Design review: a nanobody against a Bacteroidales GIY-YIG nuclease family protein

The target is a GIY-YIG nuclease family protein from Bacteroidales, possibly a single domain of it: MKKNCWVYILRNESGEITIGFSVDMDEKFTEISMRKEKLYYLRPFEEPFDGLAHKHLLDSLSKDTINLLVRRNREQTEIYKEVFRKMQ

The starting nanobody, numbered sequentially along its chain, is: EVQLQASGGGFVQPGGSLRLSCAASGAISSVSVSGWFRQAPGKEREFVSAILSGGGETHYYADSVKGRFTISRDNSKNTVYLQMNSLRAEDTATYYCAWRNIVDGEISPRYWGQGTQVTVSS

Every structure and effect described here comes from computational prediction rather than measurement.

The first design makes two changes in the binder's CDR2, L52V and S53A. Binder Leu52 rests against target Leu52, Lys55 and His56, while Ser53 hydrogen-bonds to that histidine through backbone and side chain. The pair is predicted to be harmful, so the starting nanobody remains the current lead. Val52 reaches only His56 and Ala53 has no stable contact, suggesting that both packing and hydrogen bonding suffer.

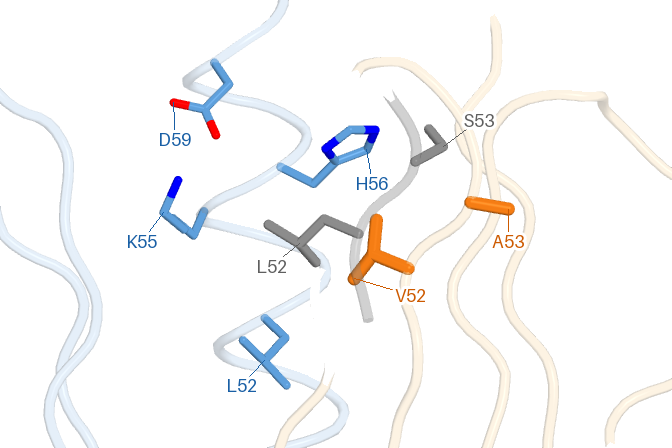
L52V and S53A, with old side chains in gray, new ones in orange, and target Leu52, Lys55, His56 and Asp59 in blue. Here and below, any dashes link polar atoms that lie close in one sampled model; a bond that most other predictions lack is treated as absent in the text.

Next, L52F alone replaces the same binder leucine with an aromatic residue. This is predicted to be harmful. Phe52 keeps target Leu52 and His56 but gives up Lys55, and binder Val33 and Ser53 lose their contacts with His56. The ring may be too bulky to let its neighbors settle around the histidine.

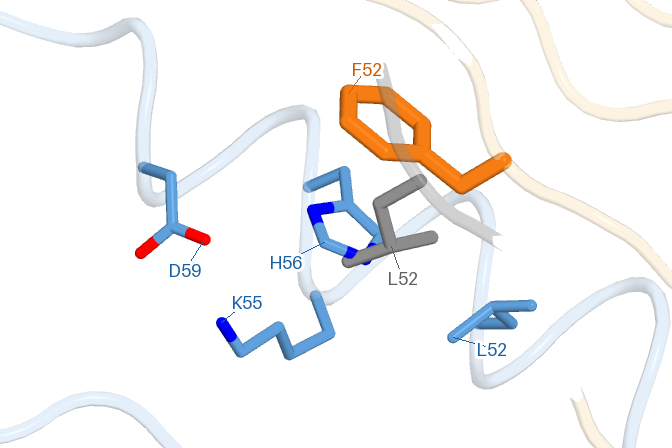
L52F beside target Leu52, Lys55, His56 and Asp59.

In CDR3, I107N changes an isoleucine that lies against target Ala53 and Leu57. The predicted effect is harmful. Asn107 finds no lasting partner, and binder Phe37 and Phe47 lose target Glu47 and Phe49, respectively. A polar amide is probably a poor match for this nonpolar patch.

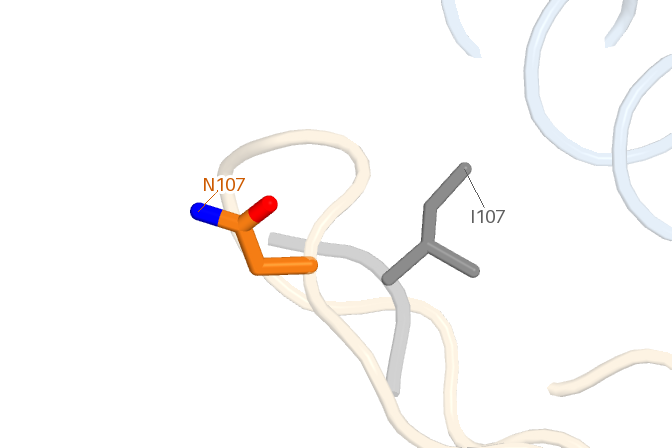
I107N, with the old binder laid onto the new pose and no target residue close enough to draw.

Another design combines L52F with I102L. Binder Leu52 touches target Leu52, Lys55 and His56, and binder Ile102 touches target His56 and Leu57. Together they are predicted to be harmful. Leu102 keeps the same partners, but Phe52 meets only His56 and binder Ser53 loses its backbone hydrogen bond. L52F could account for the result, leaving the effect of I102L unknown.

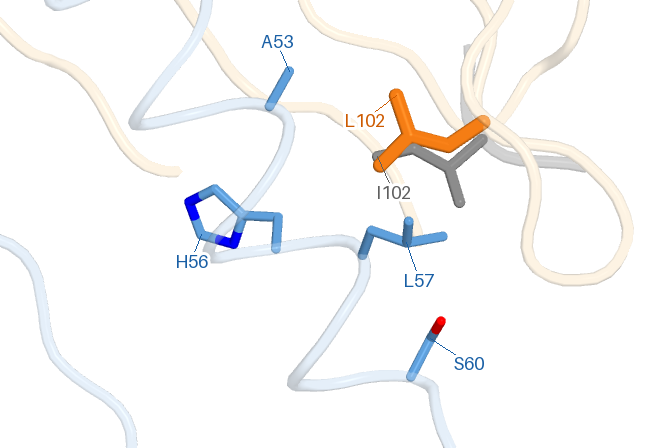
I102L near target Ala53, His56, Leu57 and Ser60.

L52F is then paired with S53A, changing the leucine that leans on target His56 and the serine that hydrogen-bonds to it. The combination is predicted to be harmful. Phe52 touches only His56, Ala53 holds nothing steadily, and binder Val33 loses the histidine. A smaller neighbor apparently does not make up for the larger ring.

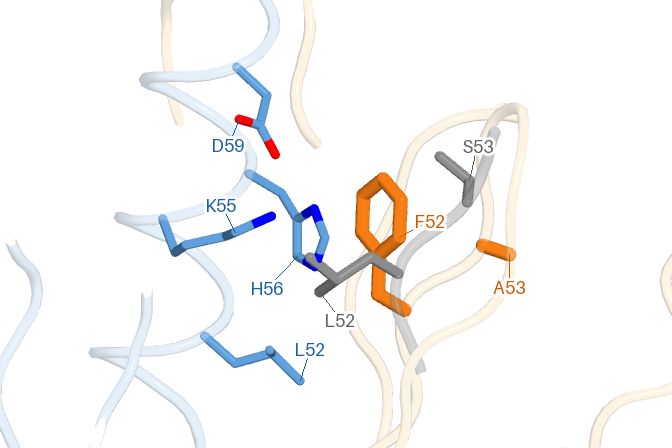
L52F and S53A with target Leu52, Lys55, His56 and Asp59.

V31P and G105N alter a CDR1 valine in contact with target His56 and a CDR3 glycine that grazes target Leu57. The prediction is that they are harmful. Pro31 still meets His56 and Asn105 reaches target Leu61, but binder Ser53 loses its side-chain hydrogen bond. Adding proline and removing glycine both restrict the backbone, so either could disturb a loop.

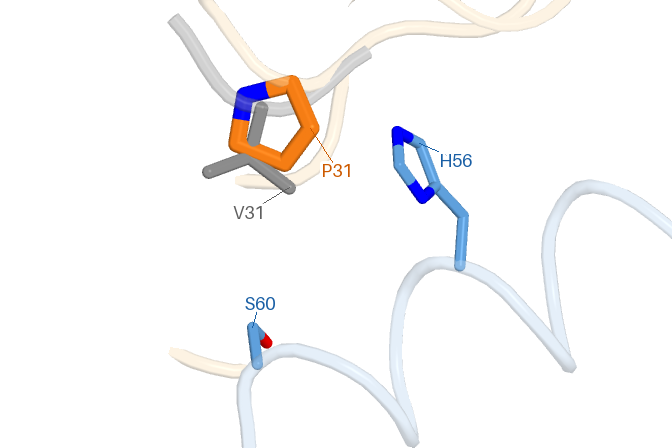
V31P beside target His56 and Ser60.

E106D shortens a binder glutamate that only brushes target Leu57. It is predicted to be harmful. Asp106 stays just as peripheral, while binder Phe37 loses target Glu47 and binder Ser53 loses its side-chain bond to target His56. The local contacts do not explain why.

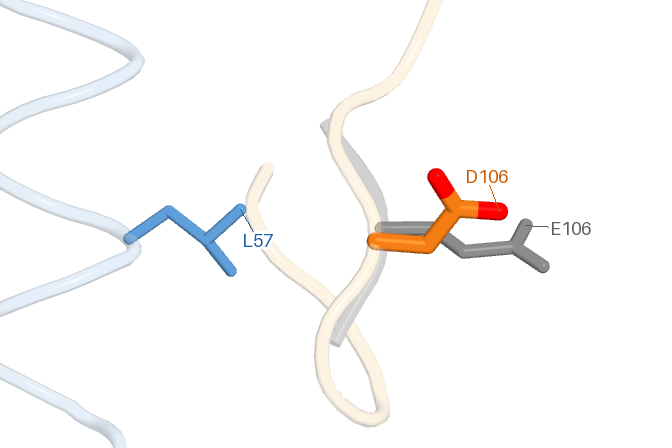
E106D next to target Leu57.

In CDR1, S32Y and V33L come together. Binder Ser32 sits at the edge of target His56, whereas Val33 nestles among target Phe49, Leu52, Ala53 and His56. These changes are predicted to be very harmful. The binder can no longer be placed reliably, so its new contacts are unknown. Enlarging adjacent residues so near the target helix may crowd the interface.

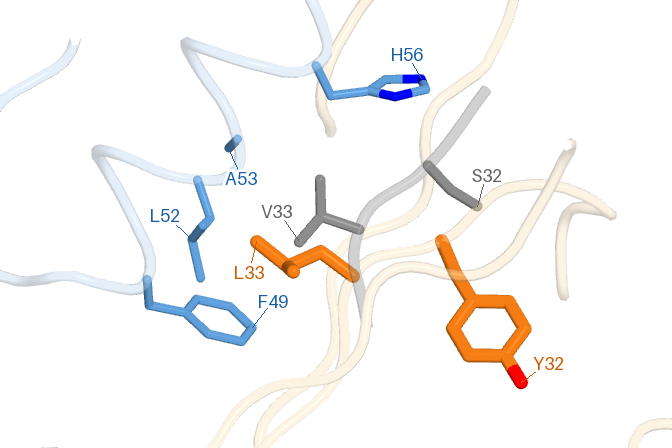
V33L and S32Y with target Phe49, Leu52, Ala53 and His56.

S32R and G35K put long, positively charged side chains at binder positions that lightly touch target His56 and Phe49, respectively. The pair is predicted to be severely harmful, and no dependable arrangement of the complex emerges. A lysine may not fit where glycine adjoins the phenylalanine ring, though the arginine could also be responsible.

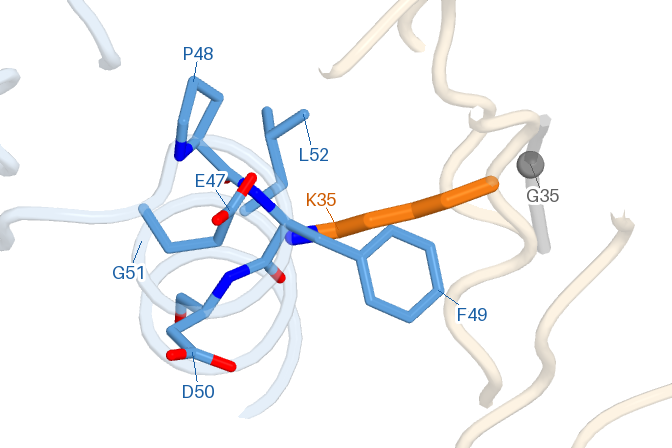
G35K laid onto the earlier design's pose, with target Glu47, Pro48, Phe49, Asp50, Gly51 and Leu52.

S53V replaces the binder serine whose backbone and side chain both hydrogen-bond to target His56. The change is predicted to be helpful, and this design becomes the current lead. Val53 retains the backbone bond, and binder Phe47 gains contact with target Leu52. The hydroxyl is evidently dispensable, and a branched valine may hold the backbone in a useful shape.

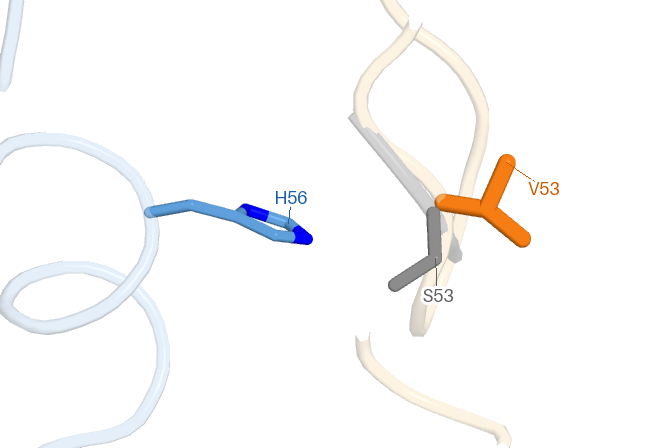
S53V beside target His56.

On that background, V33L enlarges a valine touching target Phe49, Ala53 and His56, while V53S restores serine where the backbone bonds to His56. The predicted effect is very harmful. Leu33 trades His56 for target Leu52, and Ser53 makes no steady contact. Since serine bonds to the histidine in the starting design, the leucine may be displacing it, adding to the cost of giving up Val53.

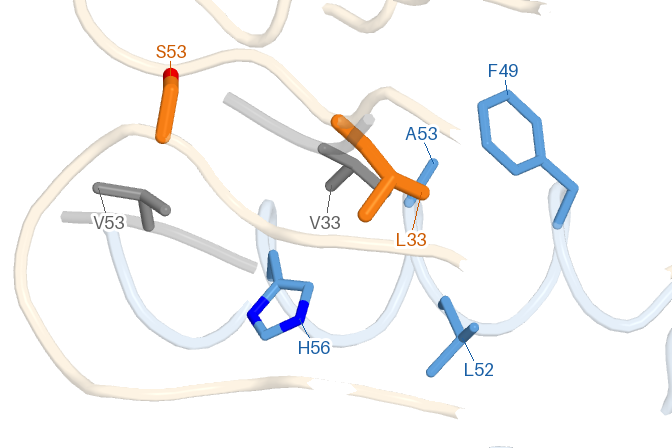
V33L and V53S with target Phe49, Leu52, Ala53 and His56.

The next design carries V31F and I107L. In the current lead, Val31 only skims target His56, and Ile107 covers target Ala53 and Leu57. Predicted to be helpful, both changes join Val53 in the current lead. Phe31 spreads across target His56, Asp59 and Ser60, while Leu107 keeps the isoleucine's partners. The ring's wider reach is a plausible reason, but neither change is tested alone.

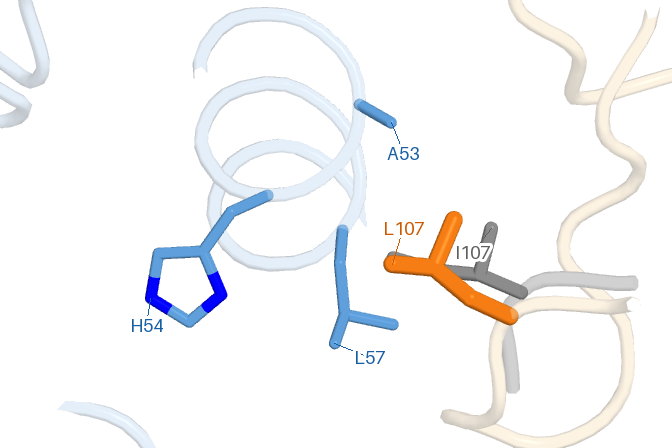
I107L beside target Ala53, His54 and Leu57.

F31N and L107I then exchange the ring lying over target His56, Asp59 and Ser60 for an amide and return isoleucine to target Ala53 and Leu57. This is predicted to be harmful. Asn31 hydrogen-bonds to His56, and Ile107 touches the same residues as the leucine. The hydrogen bond seems not to replace broad aromatic packing, although position 107 may contribute.

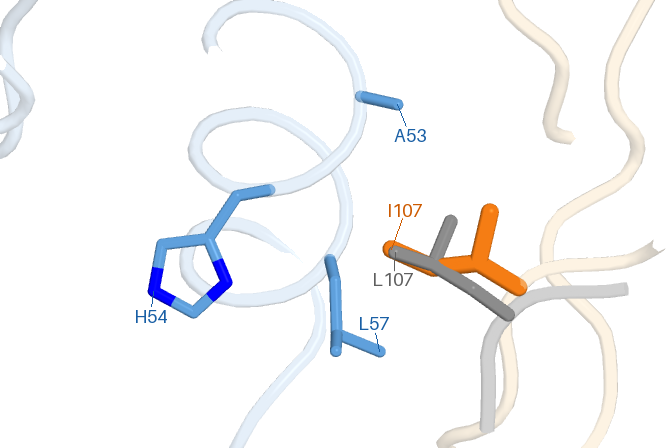
L107I beside target Ala53, His54 and Leu57.

L52V by itself shortens the binder leucine, which in the current lead spans target Leu52 and His56. Shortening it is predicted to be harmful. Val52 retains only His56, binder Phe31 loses target His56 and Asp59, and binder Phe37 loses target Glu47. Leucine's length probably helps seat the surrounding interface.

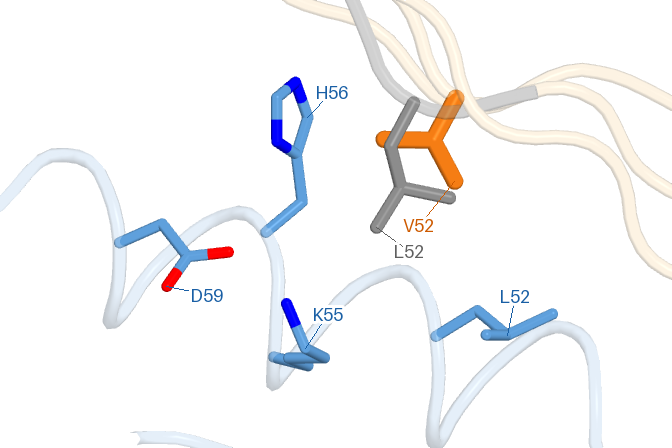
L52V with target Leu52, Lys55, His56 and Asp59.

S32P and G54Q change two binder residues in only glancing contact with target His56. They are predicted to be strongly harmful, leaving the binder's placement uncertain. The serine and glycine may matter for loop shape, which proline's rigidity or the loss of glycine's flexibility could upset.

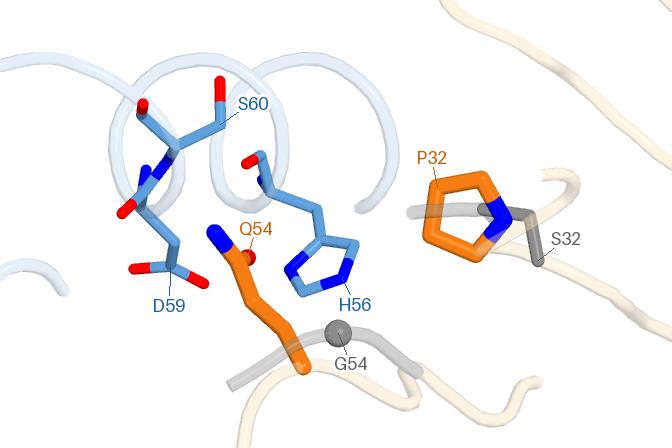
G54Q and S32P laid onto the earlier design's pose, with target His56, Asp59 and Ser60.

S32T adds a methyl group to the serine bordering target His56, while L107P replaces the leucine on target Ala53 and Leu57. In combination they are predicted to be very harmful. No trustworthy pose is available to show new contacts. Proline may distort CDR3, but every design that alters binder Ser32 fares similarly, so threonine cannot be cleared.

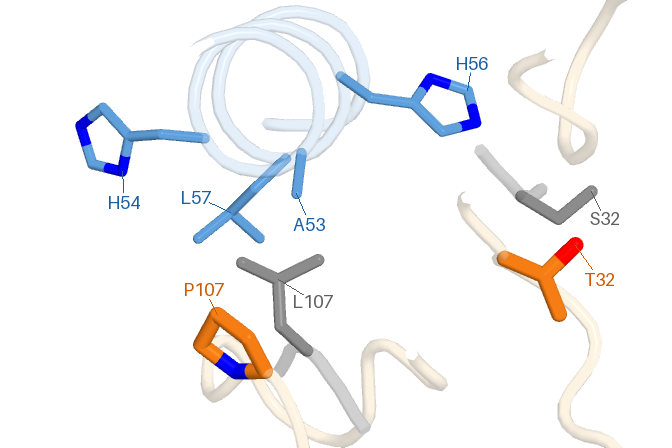
L107P and S32T with target Ala53, His54, His56 and Leu57.

L107Y and R110G both fall in CDR3. Binder Leu107 covers target Ala53 and Leu57, while Arg110 lies against target Phe49 and forms a salt bridge with target Asp50. The predicted effect is severely harmful, with no reliable pose. Glycine cannot supply arginine's charge or packing, and tyrosine may be too large for its site, so either could be at fault.

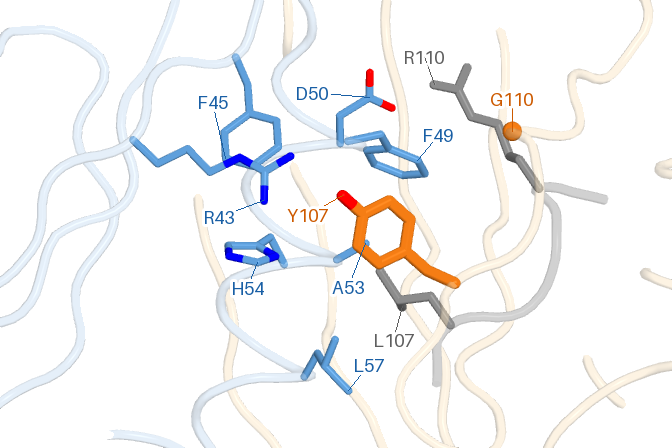
L107Y and R110G with target residues including Phe49, Asp50, Ala53, His54 and Leu57.

L52Q and G105S put polar side chains in place of the leucine touching target Leu52 and His56 and the glycine skirting target Leu57 and Leu61. The pair is predicted to be harmful. Gln52 rests on target His56 and hydrogen-bonds to it and to Asp59, while Ser105 remains marginal. Target Leu52 loses binder positions 47, 52 and 60, though it gains binder Val33 and Thr58. The new polar bonds may not repay the rearranged packing.

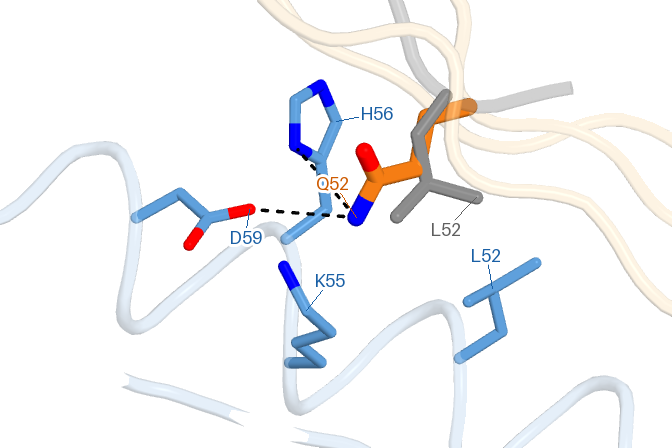
L52Q with target Leu52, Lys55, His56 and Asp59.

The best design overall carries V31F, S53V and I107L. It is predicted to improve on the start, with moderate confidence in the modelled interface. Its sequence is: EVQLQASGGGFVQPGGSLRLSCAASGAISSFSVSGWFRQAPGKEREFVSAILVGGGETHYYADSVKGRFTISRDNSKNTVYLQMNSLRAEDTATYYCAWRNIVDGELSPRYWGQGTQVTVSS

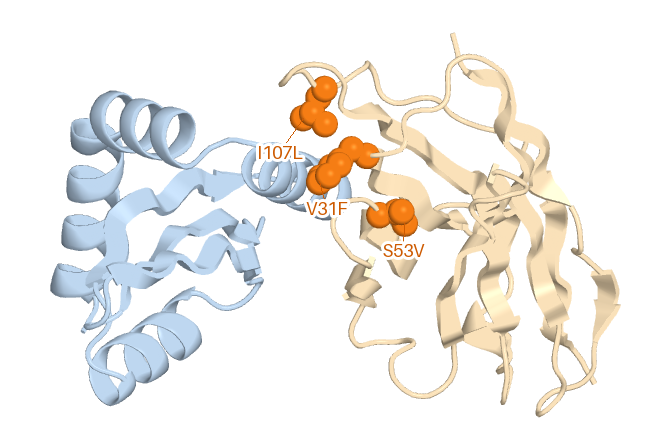
The whole final complex, with the target in pale blue, the binder in pale orange and side chains that differ from the start as orange spheres.

The predictions favor a binder that covers the target's helical face from Phe49 to Ser60 with closely fitted, mostly nonpolar side chains. Binder Val33, Phe37, Phe47, Ala50 and Ala98 surround target Phe49, while binder Arg100 and Arg110 touch that ring and pair with target Asp50. Binder Tyr60 lies against target Phe21, Leu52 and Lys55. Most of these positions are never varied, so the case for keeping them rests on modelled contacts.

Around target His56, the favored binder residues are leucine at 52, valine at 53 with its backbone hydrogen bond and, on evidence from paired changes, a compact valine at 33 and an aromatic ring at 31. Near target Leu57, aliphatic side chains appear to suit binder positions 102 and 107. The predictions argue against shorter, aromatic or polar replacements at binder position 52, asparagine at 107 and aspartate at 106. They also suggest caution in altering binder Ser32, Gly35, Gly54, Gly105 or Arg110, enlarging Val33, or putting proline or tyrosine at 107, although each of those warnings comes from changes made in pairs.